The target is an immunity protein from Gammaproteobacteria, with the sequence: MIDFEGIYKNESVEDVLLHFAPRTPYPNIDRMYVQYNFDVVGKDQLYPALAKLLREGKLVKDDKGHTLKGPNWKAPAFVTEKKYGIE

The starting design is an 87-residue minibinder, with the sequence: SEKLSEKQAKLLIALFKGQKNPSKKVLAKLAKVLEGAKDLEELRDKLIKLAEELKKDPGISPDEVLSYKTAVRDFFREIRRIREANQ

Backbone model:
Amino acid sequence: MIDFEGIYKNESVEDVLLHFAPRTPYPNIDRMYVQYNFDVVGKDQLYPALAKLLREGKLVKDDKGHTLKGPNWKAPAFVTEKKYGIE
Amino acid sequence: SEKLSEKQAKLLIALFKGQKNPSKKVLAKLAKVLEGAKDLEELRDKLIKLAEELKKDPGISPDEVLSYKTAVRDFFREIRRIREANQ
Repeated sequence: MIDFEGIYKNESVEDVLLHFAPRTPYPNIDRMYVQYNFDVVGKDQLYPALAKLLREGKLVKDDKGHTLKGPNWKAPAFVTEKKYGIE
Repeated sequence: SEKLSEKQAKLLIALFKGQKNPSKKVLAKLAKVLEGAKDLEELRDKLIKLAEELKKDPGISPDEVLSYKTAVRDFFREIRRIREANQ
């Protein structure tokens, strides 16, 4: 069972986006922050972090607007360390 | 820091009243925060703190808290959009 609350509360917004943005639409990530870490929402940190990762080539958009892993993408530490029930 | 305008205060109230669960108890608390905040930075801090107060209040349902949080999220996204449009 994945500990989504722990991920959204404890990991950086960039690391959350690196893992989840290629896997789920942006509105789903936004709703998880509303639920689990409202400070990120109140400080309007989500969209600027996504924009930064796109500029850095770590994430890319396809021609339908879906977010994919970019050429500079790297799995965040919480994934490679298999934290929060991630396999 | 940017002063809180009457237009901005009215925008937040309108966004909240447009939510699915715009309870009168939450509206009263929101109005009090708006009266007390001198600028957007102070308002942001107070709105984040209010979200935690609402979560802990047994008289306020999770759906009412979600409606409040969604209105706050929409407010700051709109403020950012307006600022960027004026660049």

The site is a mostly helical stretch of the target, where hydrophobic V34, F38 and V41 and the exposed backbone of G42 lie between acidic D30 and D44. All structures and effects on binding described here are computed predictions, presumably reasonable but not measured.

In helix 3 of the starting binder, R44, I48 and A51 lie along target F38, D39, G42 and K43. In helix 4, K69 and V72 meet target F38, and K69 also hydrogen bonds to the backbone of target V34. Binder R73 and R77 form salt bridges with target D30, as R80 does with target D44. Each variant is made from, and compared with, the best design so far, called the parent.

With A51L in helix 3, the modelled interface deteriorates sharply. The alanine rests against target F38, whereas the leucine variant cannot be placed on the target with confidence. The space beside the aromatic ring probably admits little more than a methyl group.

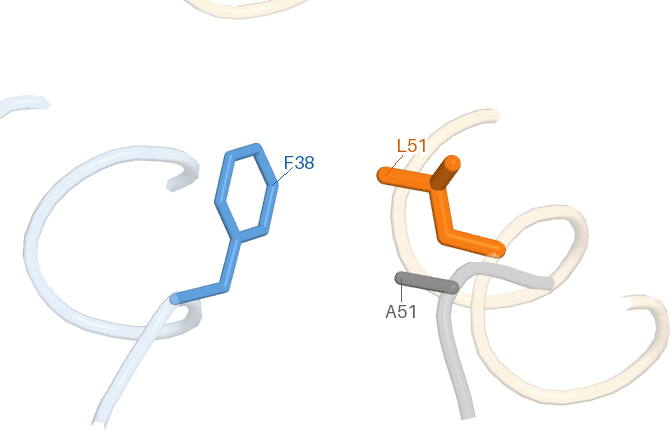
Binder mutation A51L beside target F38, with the old side chain gray, the new one orange and the target blue. Dashes in these pictures mark polar contacts in a single prediction; the text follows the consensus of the predictions, so the two can differ.

The helix 4 pair L66M and T70F is computed to be favorable, and this variant becomes the parent. L66 only grazes target V34 and T70 makes no stable contact, but both replacements pack against that valine. Fuller burial of a hydrophobic side chain is a likely reason, although this comparison cannot divide the credit.

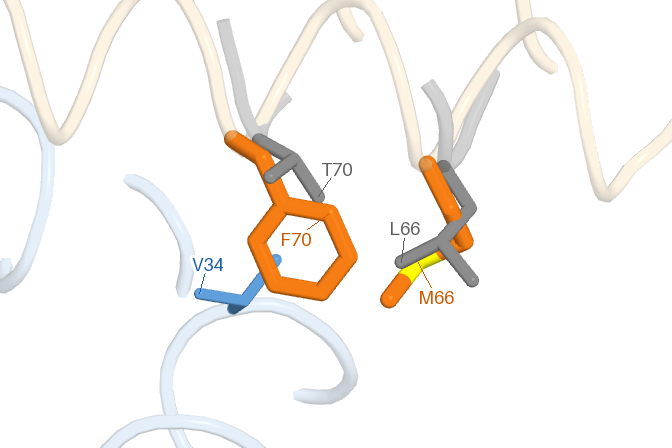
Binder mutations L66M and T70F with target V34.

Combining K69W and R77N in helix 4 is computed to be strongly unfavorable. No reliable binding arrangement emerges. The mutations remove both the lysine that bonds to the backbone of target V34 and an arginine that pairs with target D30, so either could be responsible.

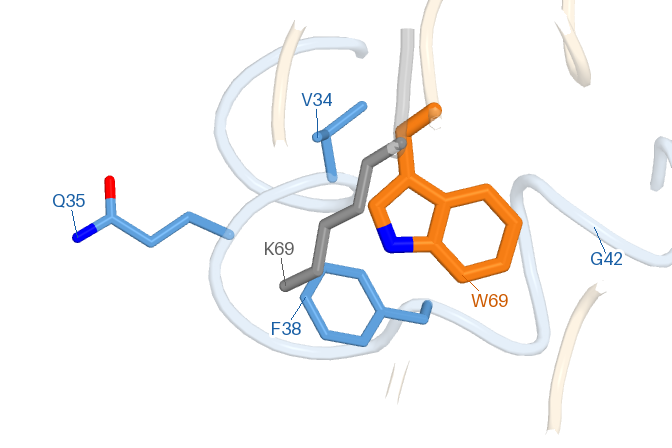
Binder mutation K69W with target V34, Q35, F38 and G42.

When the same positions receive K69Q and R77K, the modelled interface deteriorates. Glutamine preserves the backbone hydrogen bond and the packing on target V34 and F38, but K77 loses the salt bridge to target D30. Arginine's longer reach may matter at 77, though the loss of charge at 69 could also contribute.

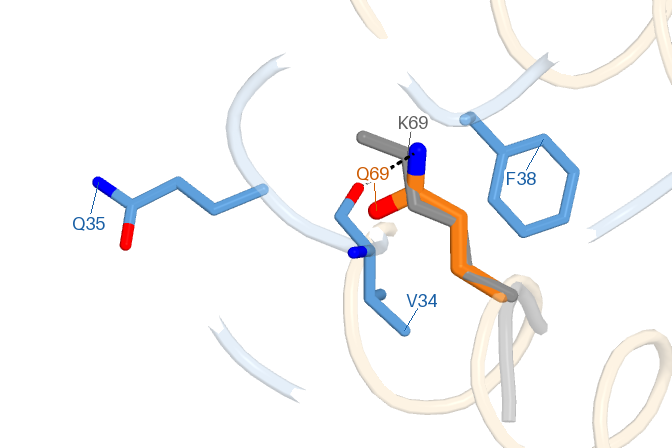
Binder mutation K69Q with target V34, Q35 and F38.

I48Q in helix 3, together with R77D, is computed to be unfavorable. Q48 keeps the contact with target G42 and adds target D39, but D77 gives up the bridge to target D30, which an acid would tend to repel. Binder K69 also loses its hydrogen bond, while R44 and R80 stop packing on target K43 and D44, respectively. Neither mutation can be blamed alone.

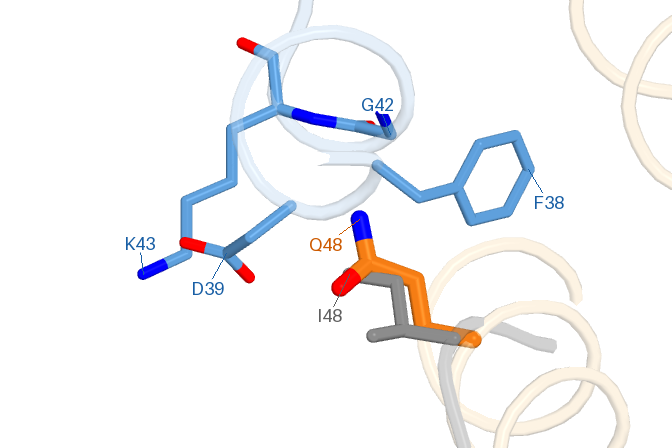
Binder mutation I48Q with target F38, D39, G42 and K43.

K69W on its own makes the modelled interface deteriorate severely. Lysine lays its slender chain across target V34 and F38 while donating a hydrogen bond, whereas the tryptophan variant finds no dependable placement. The rigid indole is probably too bulky, and this mutation would suffice to explain the earlier result with R77N.

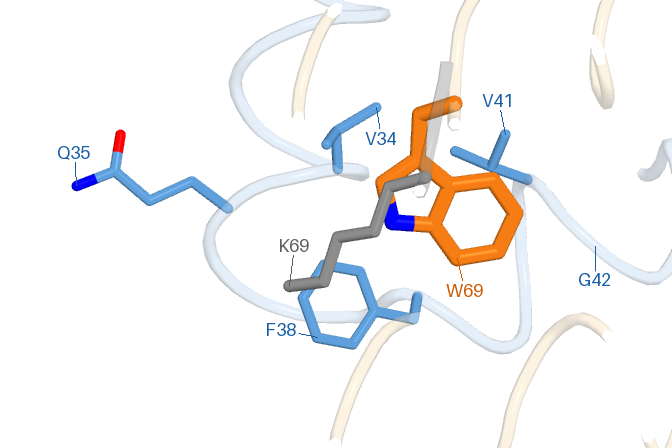
Binder mutation K69W with target V34, Q35, F38, V41 and G42.

L11I in helix 1 leaves the modelled interface essentially unchanged. Neither isomer makes a lasting contact with the target, and the parent is retained.

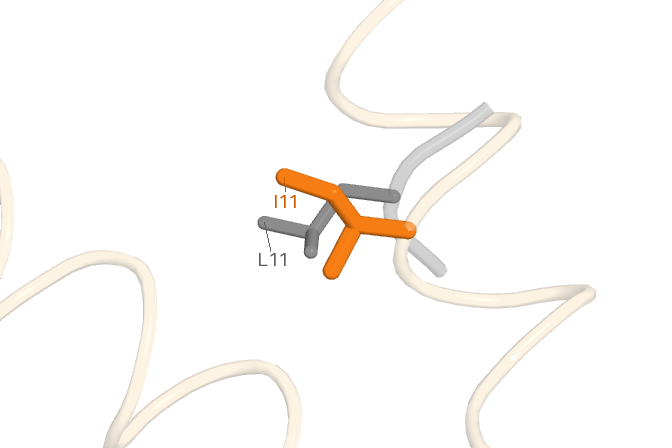
Binder mutation L11I, with no target residue near enough to draw.

F16Y in helix 1 and S67A in helix 4 are together computed to be neutral. One adds a hydroxyl and the other removes one, but neither position engages the target before or after, and neither mutation is kept.

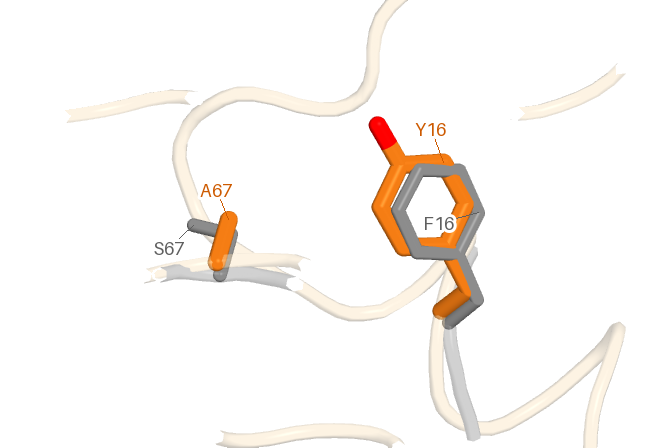
Binder mutations F16Y and S67A, with no target residue within drawing range.

In helix 4, F70V is computed to be unfavorable. The phenyl ring covers target V34, which the shorter valine apparently cannot reach. Binder I48 picks up a contact with target D39 without making up the difference. Hydrophobicity alone therefore seems insufficient at position 70.

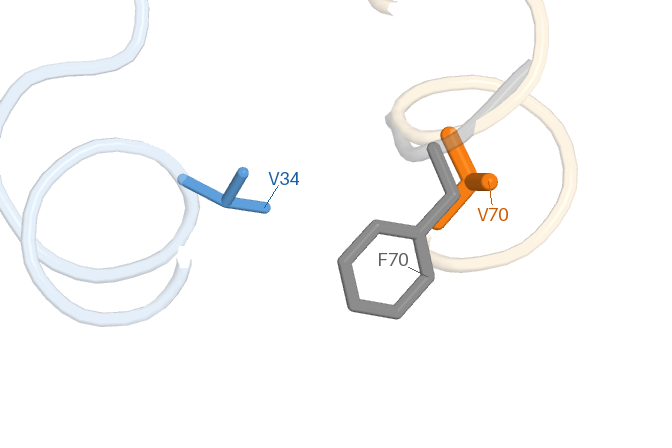
Binder mutation F70V with target V34.

The modelled interface deteriorates with R44Y in helix 3. Arginine lies against target G42 and K43 and hydrogen bonds to the glycine backbone, whereas tyrosine only brushes the glycine. Although binder I48 gains contact with target F38, a flexible donor appears to suit this edge of the site better than a ring.

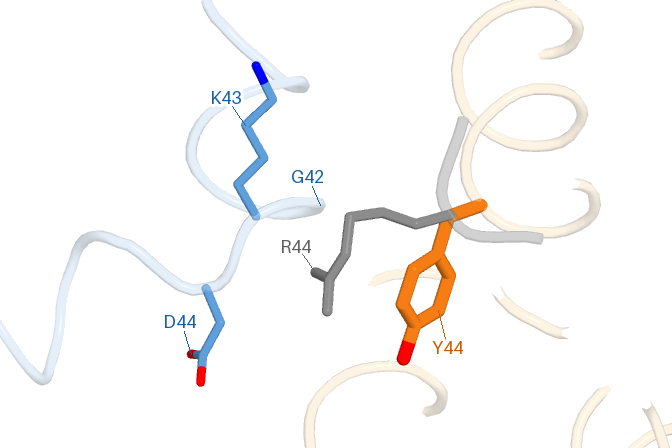
Binder mutation R44Y with target G42, K43 and D44.

F70Y is computed to make little difference, so the parent keeps phenylalanine. Both rings pack against target V34, suggesting that the ring supplies the useful contact and the hydroxyl is merely tolerated.

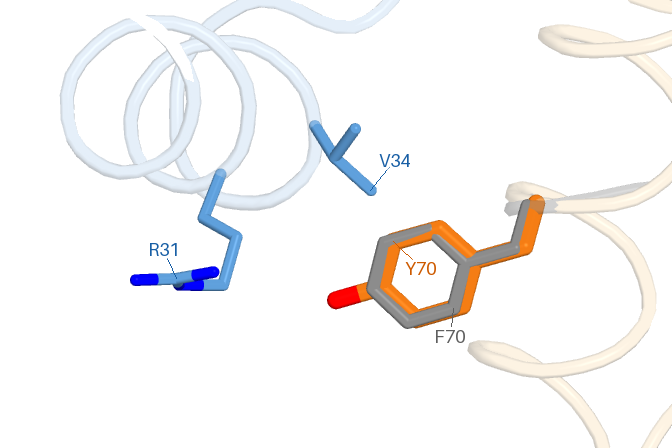
Binder mutation F70Y with target R31 and V34.

With P62F in helix 4, the modelled interface improves, and the mutation is carried forward. Proline has no persistent partner on the target, while phenylalanine reaches target Q35. The ring probably helps by extending the packed surface, since even a polar glutamine offers methylene groups and a flat amide to lie against.

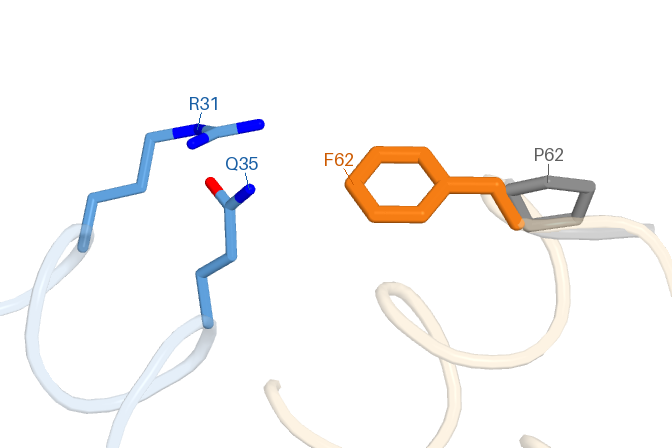
Binder mutation P62F with target R31 and Q35.

V72W, further along helix 4, is computed to be unfavorable. Either residue contacts target F38, but with tryptophan, binder F76 settles against target G42 and binder R44 loses its hydrogen bond to that glycine. The larger side chain may shift the neighboring packing at a spot that valine already fills.

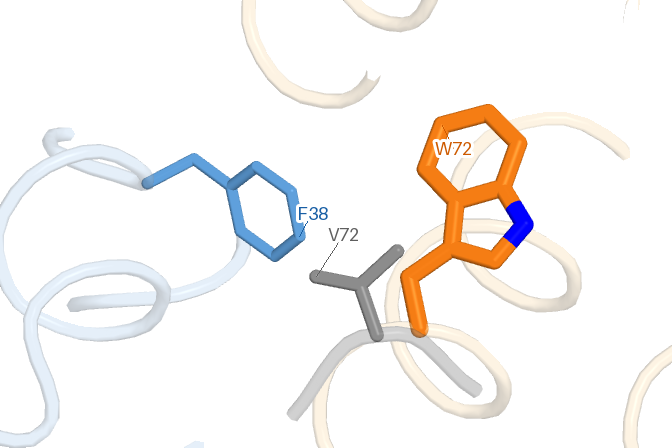
Binder mutation V72W with target F38.

A51R causes the modelled interface to deteriorate greatly. Arginine still touches target F38, as alanine does, but binder M66 loses its packing on target V34 and Q35. Taken with A51L, this suggests that a large residue at 51, whether charged or hydrophobic, prevents the helices from seating closely.

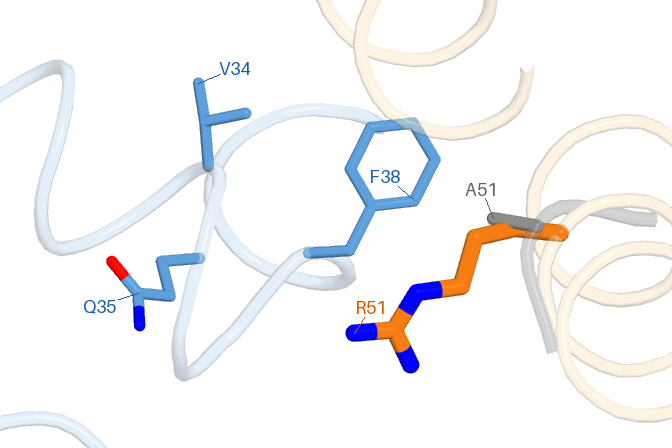
Binder mutation A51R with target V34, Q35 and F38.

The helix 4 mutation F76L is computed to be favorable and joins the parent. Phenylalanine only skims target G42 and D44, whereas leucine packs against the glycine, and binder K69 gains a hydrogen bond to the backbone of target Q35. In exchange, binder R44 loses its bond to target G42 and its contact with target K43, and binder R80 leaves target Y47. A closer fit over the glycine plausibly outweighs these losses, and the R44 hydrogen bond appears dispensable here.

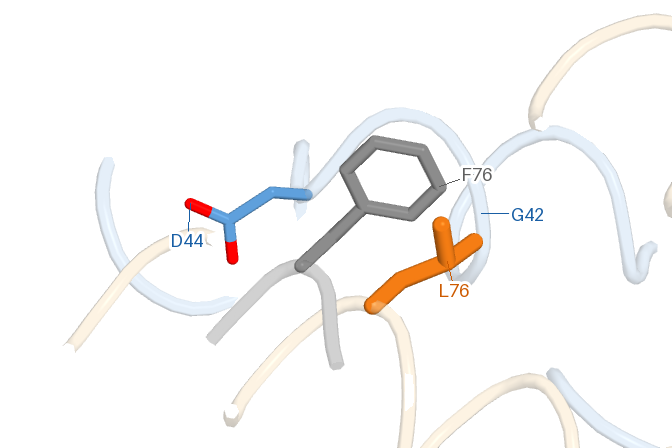
Binder mutation F76L with target G42 and D44.

Together, K55D in helix 3 and R73F in helix 4 are computed to be highly unfavorable. K55D removes a positive charge close to target K9 and forms no new contact. F73 packs on target D30, V34 and V41, but cannot replace the arginine's salt bridge to that aspartate. Binder F62 also leaves target Q35, and binder K69 loses its hydrogen bond and packing with target V34. The lost bridge and an intruding ring are plausible causes, although R73F is not tested alone.

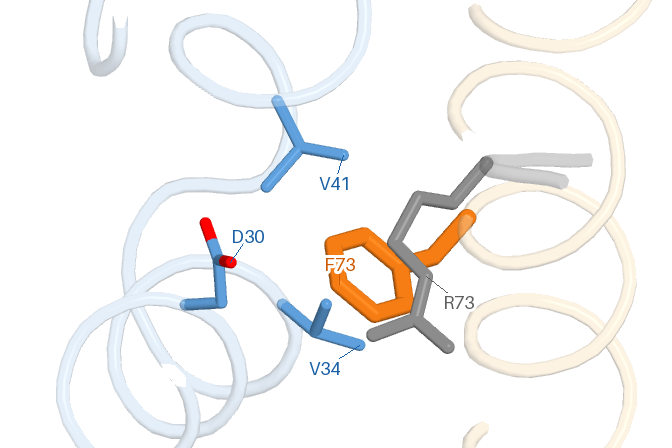
Binder mutation R73F with target D30, V34 and V41.

When F70T restores the starting residue, the modelled interface deteriorates steeply. In this parent the ring lies against target R31 and V34, while threonine scarcely reaches the valine, and binder K69 loses its bond to target Q35. This reversion isolates the value of F70, whereas that of M66 remains untested.

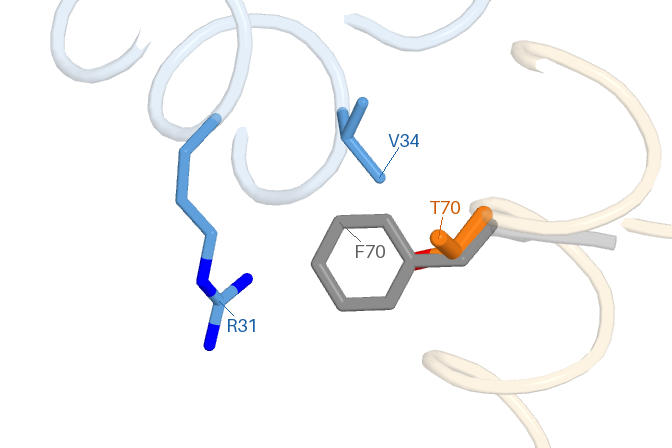
Binder mutation F70T with target R31 and V34.

G36E in helix 2 has no appreciable computed effect and is not adopted. Neither glycine nor glutamate holds a contact with the target, so the added charge has no evident partner there.

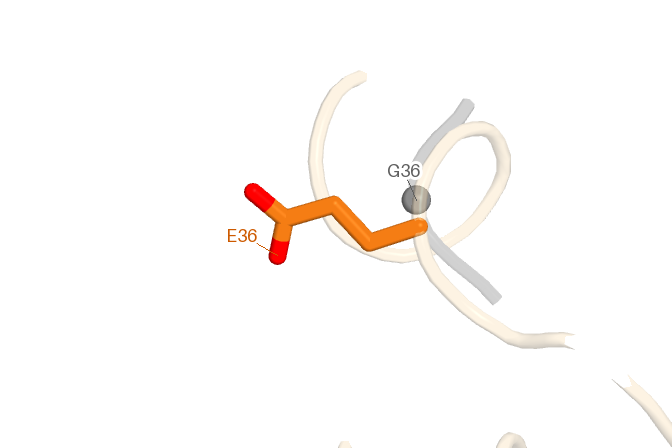
Binder mutation G36E, with no target residue close enough to show.

The best design overall carries P62F, L66M, T70F and F76L, all in helix 4. Its interface is predicted with confidence and is computed to be far more favorable than that of the start. Its sequence is: SEKLSEKQAKLLIALFKGQKNPSKKVLAKLAKVLEGAKDLEELRDKLIKLAEELKKDPGISFDEVMSYKFAVRDFLREIRRIREANQ

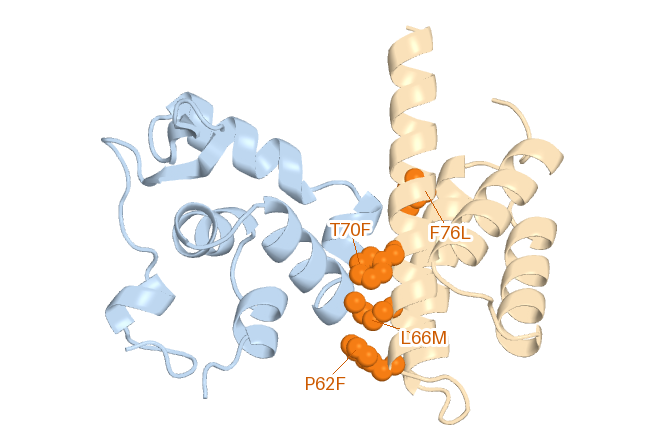
The final complex, with the target pale blue, the binder pale orange and side chains that differ from the start as orange spheres.

Against this target, the predictions favor close hydrophobic packing supported by charge pairs. Target R31, V34 and Q35 are best covered by large binder side chains, namely phenylalanine at 62 and phenylalanine or tyrosine at 70, with methionine at 66 between them. Target F38 is better met by compact residues, alanine at 51 and valine at 72, alongside binder I48. Over target G42, leucine at 76 is preferred to phenylalanine, and arginine at 44 to tyrosine. Binder K69 joins packing to hydrogen bonds with the backbone of target V34 and Q35, while arginines at 73 and 77 pair with target D30 and the one at 80 with target D44.

The predictions disfavor added bulk at binder positions 51, 69 and 72, and short side chains at 70. They also disfavor every variant that gives up a salt bridge to target D30, although each of those carries a second mutation. The changes tried away from the interface, at 11, 16, 36 and 67, bring no computed benefit.